# Substitutions in a minibinder against a Roseburia DUF3783 protein

The binder covers a surface of the Roseburia DUF3783 domain-containing protein made of two helices, a strand and an adjoining loop. Nonpolar and charged side chains both line this site.

Target sequence: MEKLLVFHLDDNNLKKLKQITGALKVRVEEVPSSDYLKPLEMIANKTASPLIQPFSGKVPAESLIVFCDFTEKKMDKLLASLRRDQVVIDYKAVLTPTNRKWNVMRMYLEMQAEKAAYQKNKA

Starting binder, 86 residues: MSLAERLSKRTPSLNGAGQPDPEAQDELFLLMFRLYRAVRAGRLEEFIRRERARLRSERQARDFDYVMENKLEVFILEAEAEKAAA

A model of the two together, with the target as the first chain:
Amino acid sequence: MEKLLVFHLDDNNLKKLKQITGALKVRVEEVPSSDYLKPLEMIANKTASPLIQPFSGKVPAESLIVFCDFTEKKMDKLLASLRRDQVVIDYKAVLTPTNRKWNVMRMYLEMQAEKAAYQKNKA
Amino acid sequence: MSLAERLSKRTPSLNGAGQPDPEAQDELFLLMFRLYRAVRAGRLEEFIRRERARLRSERQARDFDYVMENKLEVFILEAEAEKAAA
Repeated sequence: MEKLLVFHLDDNNLKKLKQITGALKVRVEEVPSSDYLKPLEMIANKTASPLIQPFSGKVPAESLIVFCDFTEKKMDKLLASLRRDQVVIDYKAVLTPTNRKWNVMRMYLEMQAEKAAYQKNKA
Repeated sequence: MSLAERLSKRTPSLNGAGQPDPEAQDELFLLMFRLYRAVRAGRLEEFIRRERARLRSERQARDFDYVMENKLEVFILEAEAEKAAA
């Protein structure tokens, strides 16, 4: 079953997201900022992480969703619905064999860096 | 350079956020996702043919070139590393 991991999304956009995902039978997992030092795979699998210190630093300003186990068809439908209802989410990513090893804070840094690299390439 | 070193130099992420327009952001994101899946399925040539056939704008052409120049190698390396680890 398709799942979205949701990070730092404001209540108004989160409400809209839950309505859309409910209609599409996509699960939503809101990830508290205290989990931001956990690898994405541990979050997605709900794996215990007793040795990982809770995150207590500054939460990134950007919202992020991570797509887990999506088909292209359902991803396209979800994205179209988000645009239709004007749901604002700063970063969208897919859980991959490489990034599932990253903690959430590393994921934010990589998304910020890729955005900057793309914008520089556009000249 | 080892496979692991090549992966550490470029991270395989999928990110449309460089585009300012939501539709353009989603198009870039989906393009990366289609490439990612095509590489893992061994259908890269089919991906290239289909994506070139659907290009309609300068932005789409620039995004296709960007993705091929900047994401193809890292997705290939990731797929190879995962296969070697299995």

All structures and outcomes here come from computational prediction, with nothing measured in the laboratory. Substitutions are always in the binder, and each variant is built on, and compared with, the best design so far.

## 1. Gly18His + Glu82Trp

Loop residue Gly18 grazes target Lys115, Tyr118 and Gln119, while Glu82, in helix 4, rests on target Pro97. Predicted binding is reduced. His18 meets Lys115 and Tyr118, and Trp82 stays on Pro97. However, binder Ala17, Gln19 and Leu28 lose packing, so histidine may displace its neighbors.

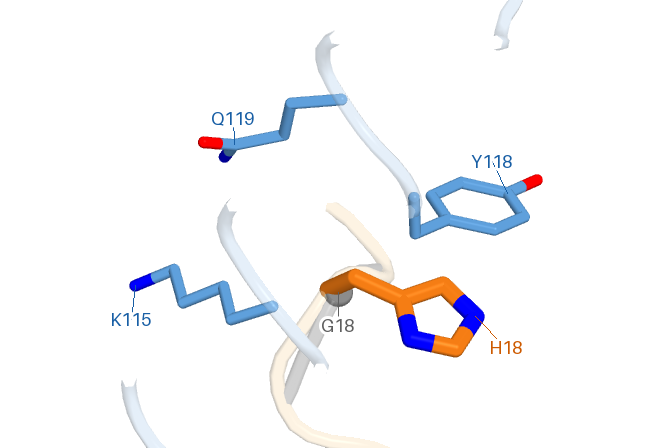
Gly18His near target Lys115, Tyr118 and Gln119, with the old residue gray, the new one orange and target residues blue. Here and below, any dashes link polar atoms that lie close in one sampled model; the text follows the consensus of the predictions, so the two can differ.

## 2. Thr11Lys + Arg34Asn

Loop residue Thr11 touches target Trp102 and hydrogen-bonds to Glu110; Arg34, in helix 2, forms a salt bridge with target Glu72. The pair is computed to be unfavorable. Lys11 finds no lasting partner, and neutral Asn34 touches Glu72 without pairing charges. Either loss could be responsible.

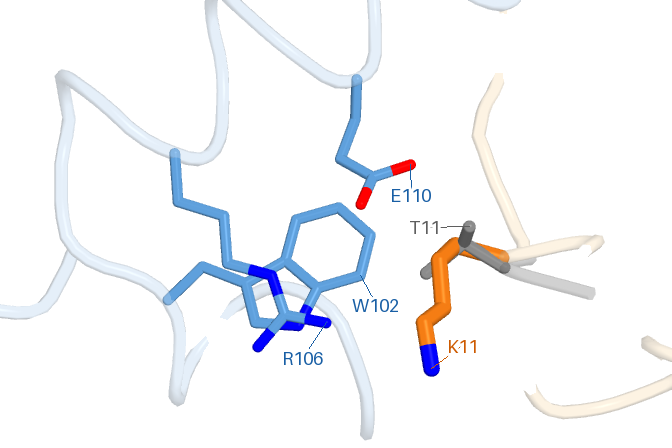
Thr11Lys beside target Trp102, Arg106 and Glu110.

## 3. Asp26Leu + Leu28Lys

In helix 2, Asp26 touches target Leu79 and forms salt bridges with Arg83 and Lys92; Leu28 lies against target Tyr118. This variant is a poorer predicted binder. Lys28 retains the tyrosine contact. Leu26 touches both basic residues but cannot balance their charge, a likely cost.

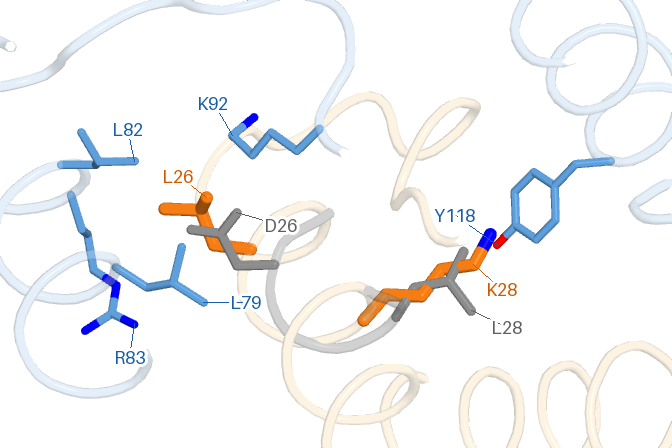
Asp26Leu + Leu28Lys with target Leu79, Arg83, Lys92 and Tyr118.

## 4. Ala17Lys + Glu78Ser

Loop residue Ala17 sits against target Tyr91 and Lys115. Glu78, in helix 4, touches target Pro97 and hydrogen-bonds to Thr96 and Thr98. A large predicted loss follows. Lys17 has no stable contact, Ser78 bonds only to Thr98, and the binder shifts. Serine is probably too short to secure this target loop, and lysine may be repelled by Lys115.

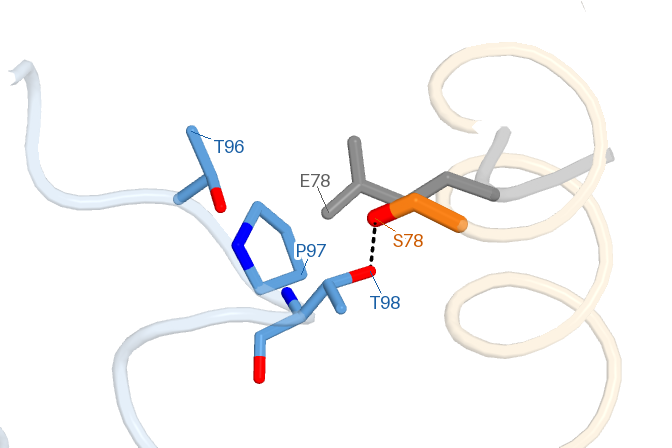
Glu78Ser at target Thr96, Pro97 and Thr98.

## 5. Ser13Val + Pro20Asp

In the binder loop, Ser13 hydrogen-bonds to target Glu114, and Pro20 has no regular partner. Predicted binding is improved, and both substitutions are carried forward. Val13 nestles against target Trp102 and Glu114, while Asp20 forms a salt bridge with target Lys122. Binder Asn15 and Tyr66 now hydrogen-bond to Glu114. The added nonpolar packing, the charge pair or both may help.

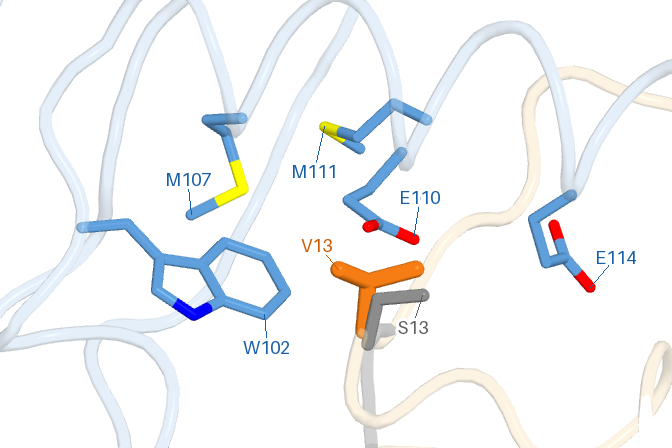
Ser13Val among target Trp102, Met107, Met111 and Glu114.

## 6. Asp20Trp + Glu23Lys

Asp20 pairs with target Lys122, and Glu23, in helix 2, brushes target Arg83. The result is a predicted loss. Trp20 makes no persistent contact, and Lys23 lies against Arg83. Removing a salt bridge and bringing like charges together are both plausible penalties.

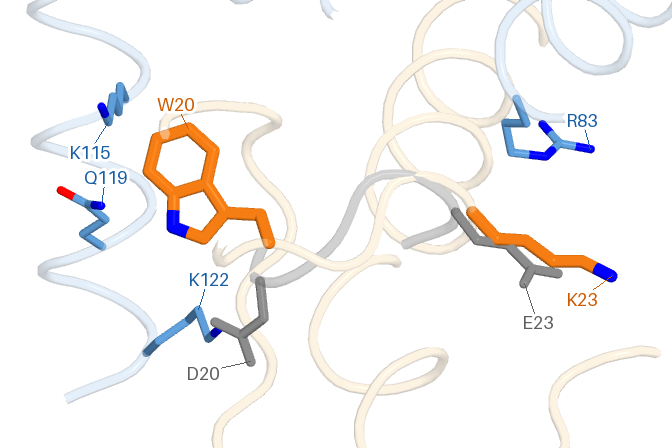
Asp20Trp + Glu23Lys with target Arg83, Gln119 and Lys122.

## 7. Ala17Phe + Pro22Gln

Ala17 contacts target Tyr91 and Lys115; Pro22, in helix 2, just reaches target Arg83. Predicted binding is greatly reduced. Gln22 settles against Arg83, while Phe17 leaves Tyr91 for target Glu114, Lys115 and Tyr118. Binder Asn15 loses its hydrogen bond to the backbone of target Met111, suggesting that the bulky ring disturbs the loop.

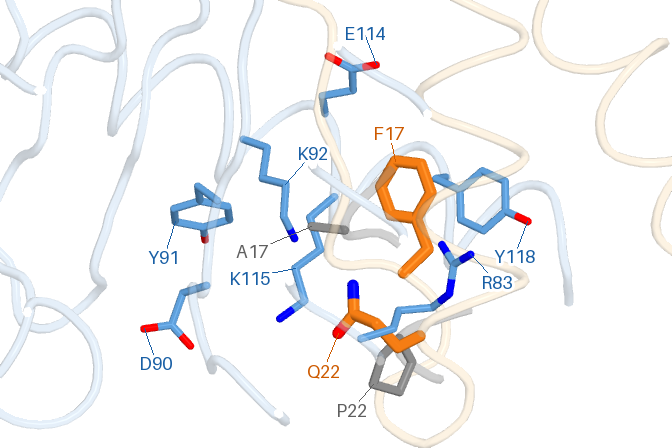
Ala17Phe + Pro22Gln with target Arg83, Tyr91, Glu114, Lys115 and Tyr118.

## 8. Gly18Leu + Arg62Glu

Gly18 only skims target Lys115, Tyr118 and Gln119; Arg62, in helix 4, has no consistent target contact. The pair is computed to be favorable, and both substitutions are kept. Leu18 lies along target Glu114, Lys115 and Tyr118, and its backbone hydrogen-bonds to Gln119. Binder helix 1 also gains contacts with target Ala113, Ala117 and Lys120. Leucine plausibly fills unused space, although Glu62, still without a partner, is not tested separately.

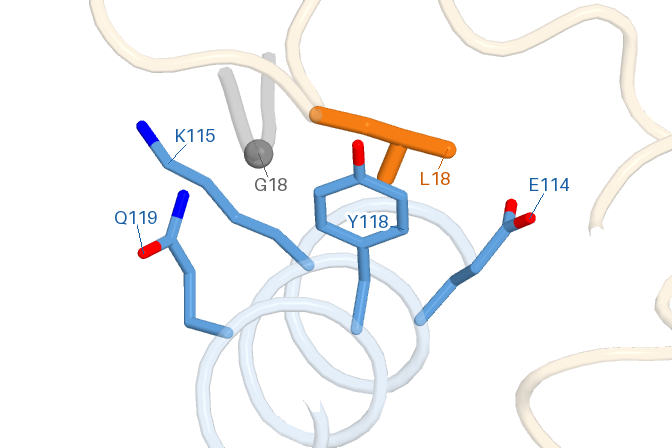
Gly18Leu beside target Glu114, Lys115, Tyr118 and Gln119.

## 9. Ser8Lys + Leu18Gln

Ser8, in helix 1, touches target Ala113, and Leu18 spans target Glu114, Lys115 and Tyr118. Predicted binding is reduced. Lys8 disengages, and Gln18 keeps only Tyr118. As with histidine earlier, a more polar side chain seems less suited to position 18.

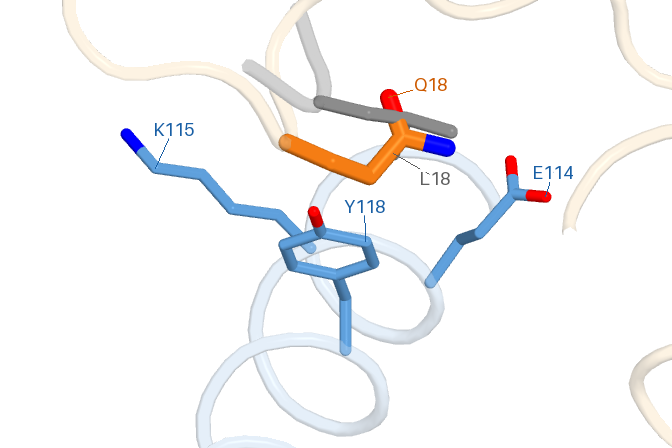
Leu18Gln against target Glu114, Lys115 and Tyr118.

## 10. Ala17Gly + Leu55Ala

Ala17 rests on target Tyr91; Leu55, in another loop, does not engage the target. Together the substitutions give a poorer predicted binder. Gly17 makes only glancing contacts, and Ala55 remains unengaged. Glycine may cost packing and loosen the loop, though an effect of Ala55 within the binder is possible.

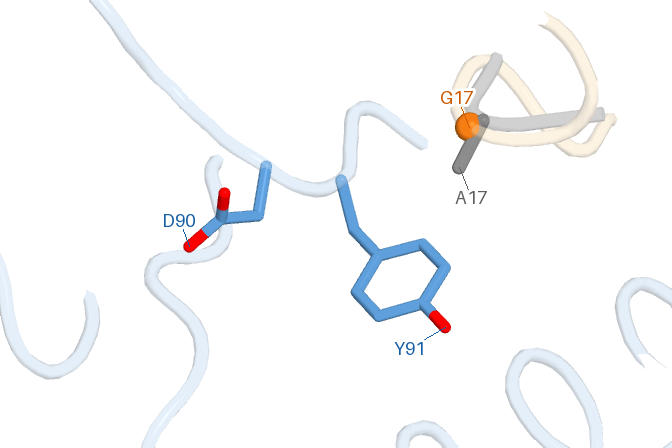
Ala17Gly near target Asp90 and Tyr91.

## 11. Asp26Val + Phe29Val

Asp26 touches target Leu79 and pairs with Arg83. One helical turn away, Phe29 sits in a pocket of target Phe67, Met75, Leu79, Lys92, Ala93 and Val94. The predicted loss is large. Val26 keeps only Leu79, and Val29 hardly reaches the pocket. The vacated space and missing salt bridge probably both contribute.

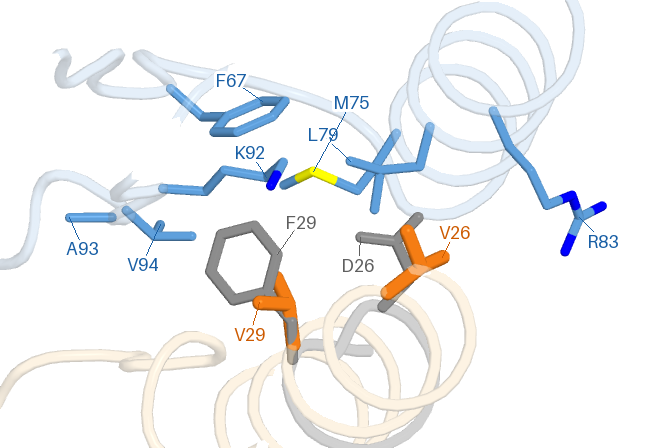
Asp26Val + Phe29Val with target Phe67, Met75, Leu79, Arg83 and Val94.

## 12. Glu23Ser + Phe29Ile

Glu23 lightly touches target Arg83, while Phe29 fills the pocket between the target's helix and strand. This combination is computed to be unfavorable. Ser23 still grazes Arg83, but Ile29 holds only target Met75 and Lys92. A branched aliphatic side chain apparently lacks the ring's reach.

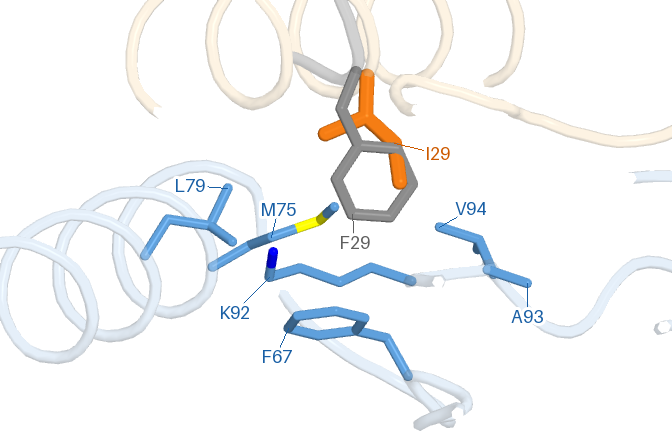
Phe29Ile among target Phe67, Met75, Leu79, Lys92 and Val94.

## 13. Leu14Ile + Asn15Arg

In the loop, Leu14 contacts target Val94, and Asn15 hydrogen-bonds to target Glu114 and the Met111 backbone. Predicted binding is sharply reduced. Ile14 loses its hold, and Arg15 merely brushes target Ala123. This stretch seems to need a precise fit, which either isoleucine's branching or arginine's length could spoil.

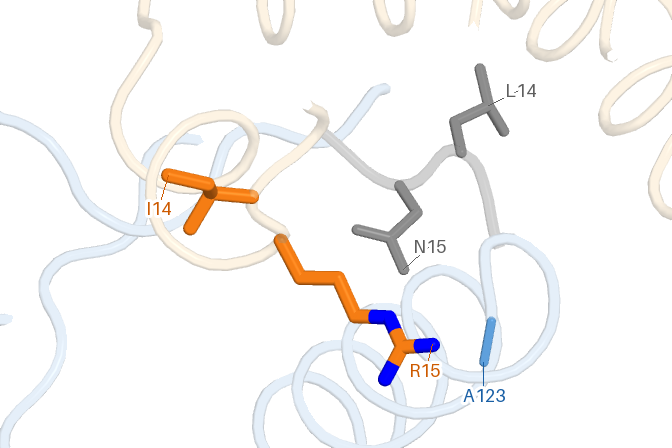
Leu14Ile + Asn15Arg near target Ala123, with the old binder superimposed on the new pose.

## 14. Ala17Leu + Leu28Val

Ala17 touches target Tyr91, and Leu28 touches target Tyr118. The variant shows a predicted loss. Leu17 keeps Tyr91 and adds target Met111 and Lys115, but the shorter Val28 loses Tyr118. That gap, or crowding at position 17, may outweigh the added packing.

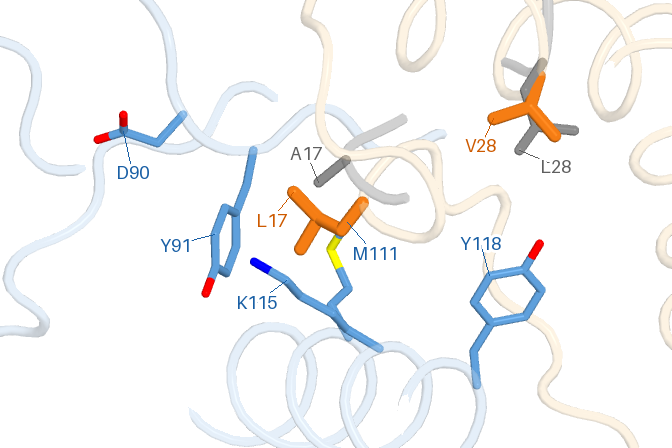
Ala17Leu + Leu28Val with target Tyr91, Met111, Lys115 and Tyr118.

## 15. Phe33Lys + Lys71Asn

Phe33, in helix 2, covers target Thr71, Glu72, Met75 and Val94; Lys71, in helix 4, pairs with target Glu114. The change is computed to be strongly unfavorable. Lys33 retains only Met75, and Asn71 has no partner. A charge on a partly nonpolar patch and a lost salt bridge are both likely costs.

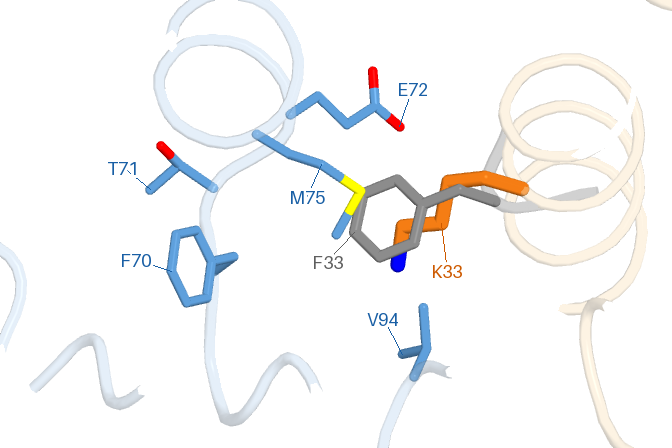
Phe33Lys beside target Thr71, Glu72, Met75 and Val94.

## 16. Asp26Glu + Arg34Glu

Asp26 and Arg34 form salt bridges with target Arg83 and Glu72, respectively. This is a much poorer predicted binder. Glu26 preserves its bridge, whereas Glu34 loses contact. Repulsion between Glu34 and target Glu72 is the likelier cause, although the longer side chain at position 26 may also matter.

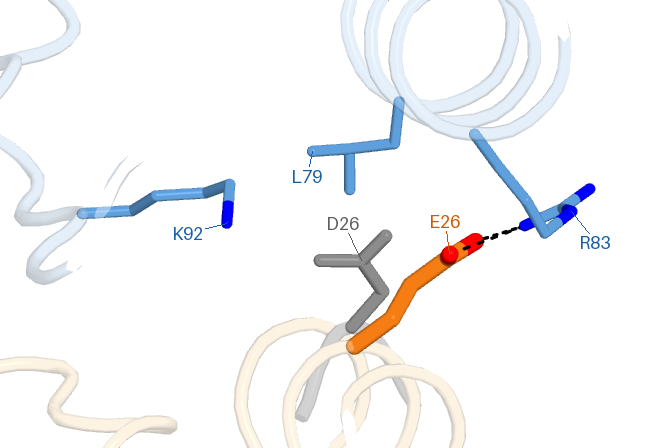
Asp26Glu near target Leu79, Arg83 and Lys92.

## 17. Asp26Val + Phe29Leu

Asp26 pairs with target Arg83 beside the pocket that binder Phe29 occupies. Predicted binding is reduced. Val26 again lacks the salt bridge, while Leu29 reaches target Met75, Leu79 and Lys92. The loss is smaller than in variant 11, which differs only at position 29, probably because leucine fills more of the pocket than valine.

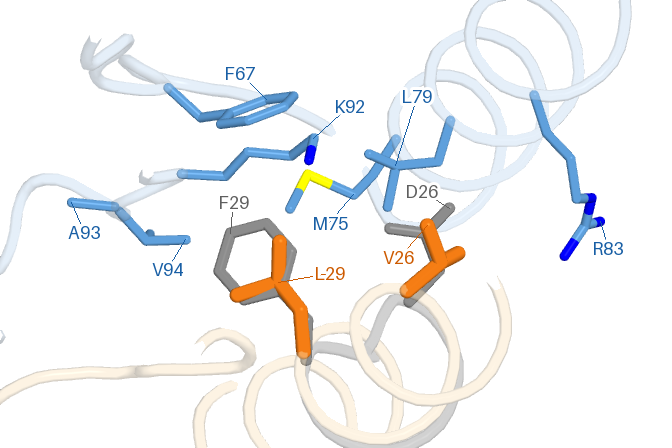
Asp26Val + Phe29Leu with target Phe67, Met75, Leu79, Arg83 and Lys92.

## The best design and what the target wants

Variant 8 is the best overall. It carries Ser13Val + Gly18Leu + Pro20Asp + Arg62Glu and is a far better predicted binder than the starting design.

Final sequence: MSLAERLSKRTPVLNGALQDDPEAQDELFLLMFRLYRAVRAGRLEEFIRRERARLRSERQAEDFDYVMENKLEVFILEAEAEKAAA

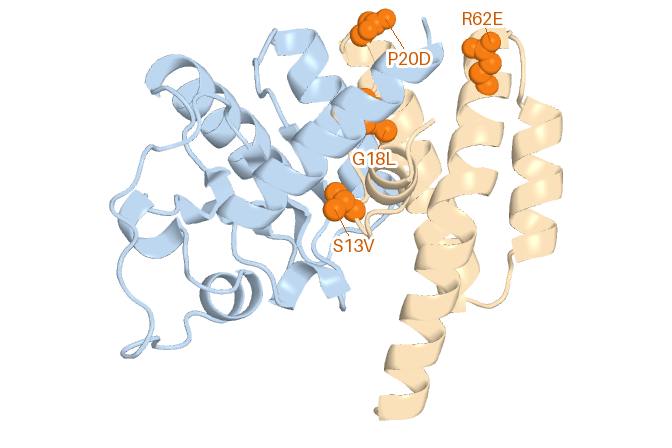
The final complex, with the target pale blue, the binder pale orange and side chains that differ from the start as orange spheres.

Because substitutions come in pairs, most preferences at single positions are inferred. On binder helix 2, the predictions favor aromatic Phe29 and Phe33 over target Met75 and Val94. These are flanked by an acid at position 26, facing target Arg83, and a base at 34, facing target Glu72. Binder Leu28 supplies a nonpolar contact with target Tyr118.

In the binder loop, they favor hydrogen-bonding Thr11 and Asn15, nonpolar Val13, Leu14 and Leu18, small Ala17, and acidic Asp20 near target Lys122. On helix 4, they favor Glu78 bonding to target Thr96 and Thr98, and Lys71 pairing with target Glu114. Helix 1 loses contacts in every variant after the eighth, wherever the substitutions lie, so its own contribution is uncertain.

The predictions argue against shrinking or charging the aromatic anchors, removing or reversing paired charges, and placing long or bulky side chains at binder positions 15 and 17.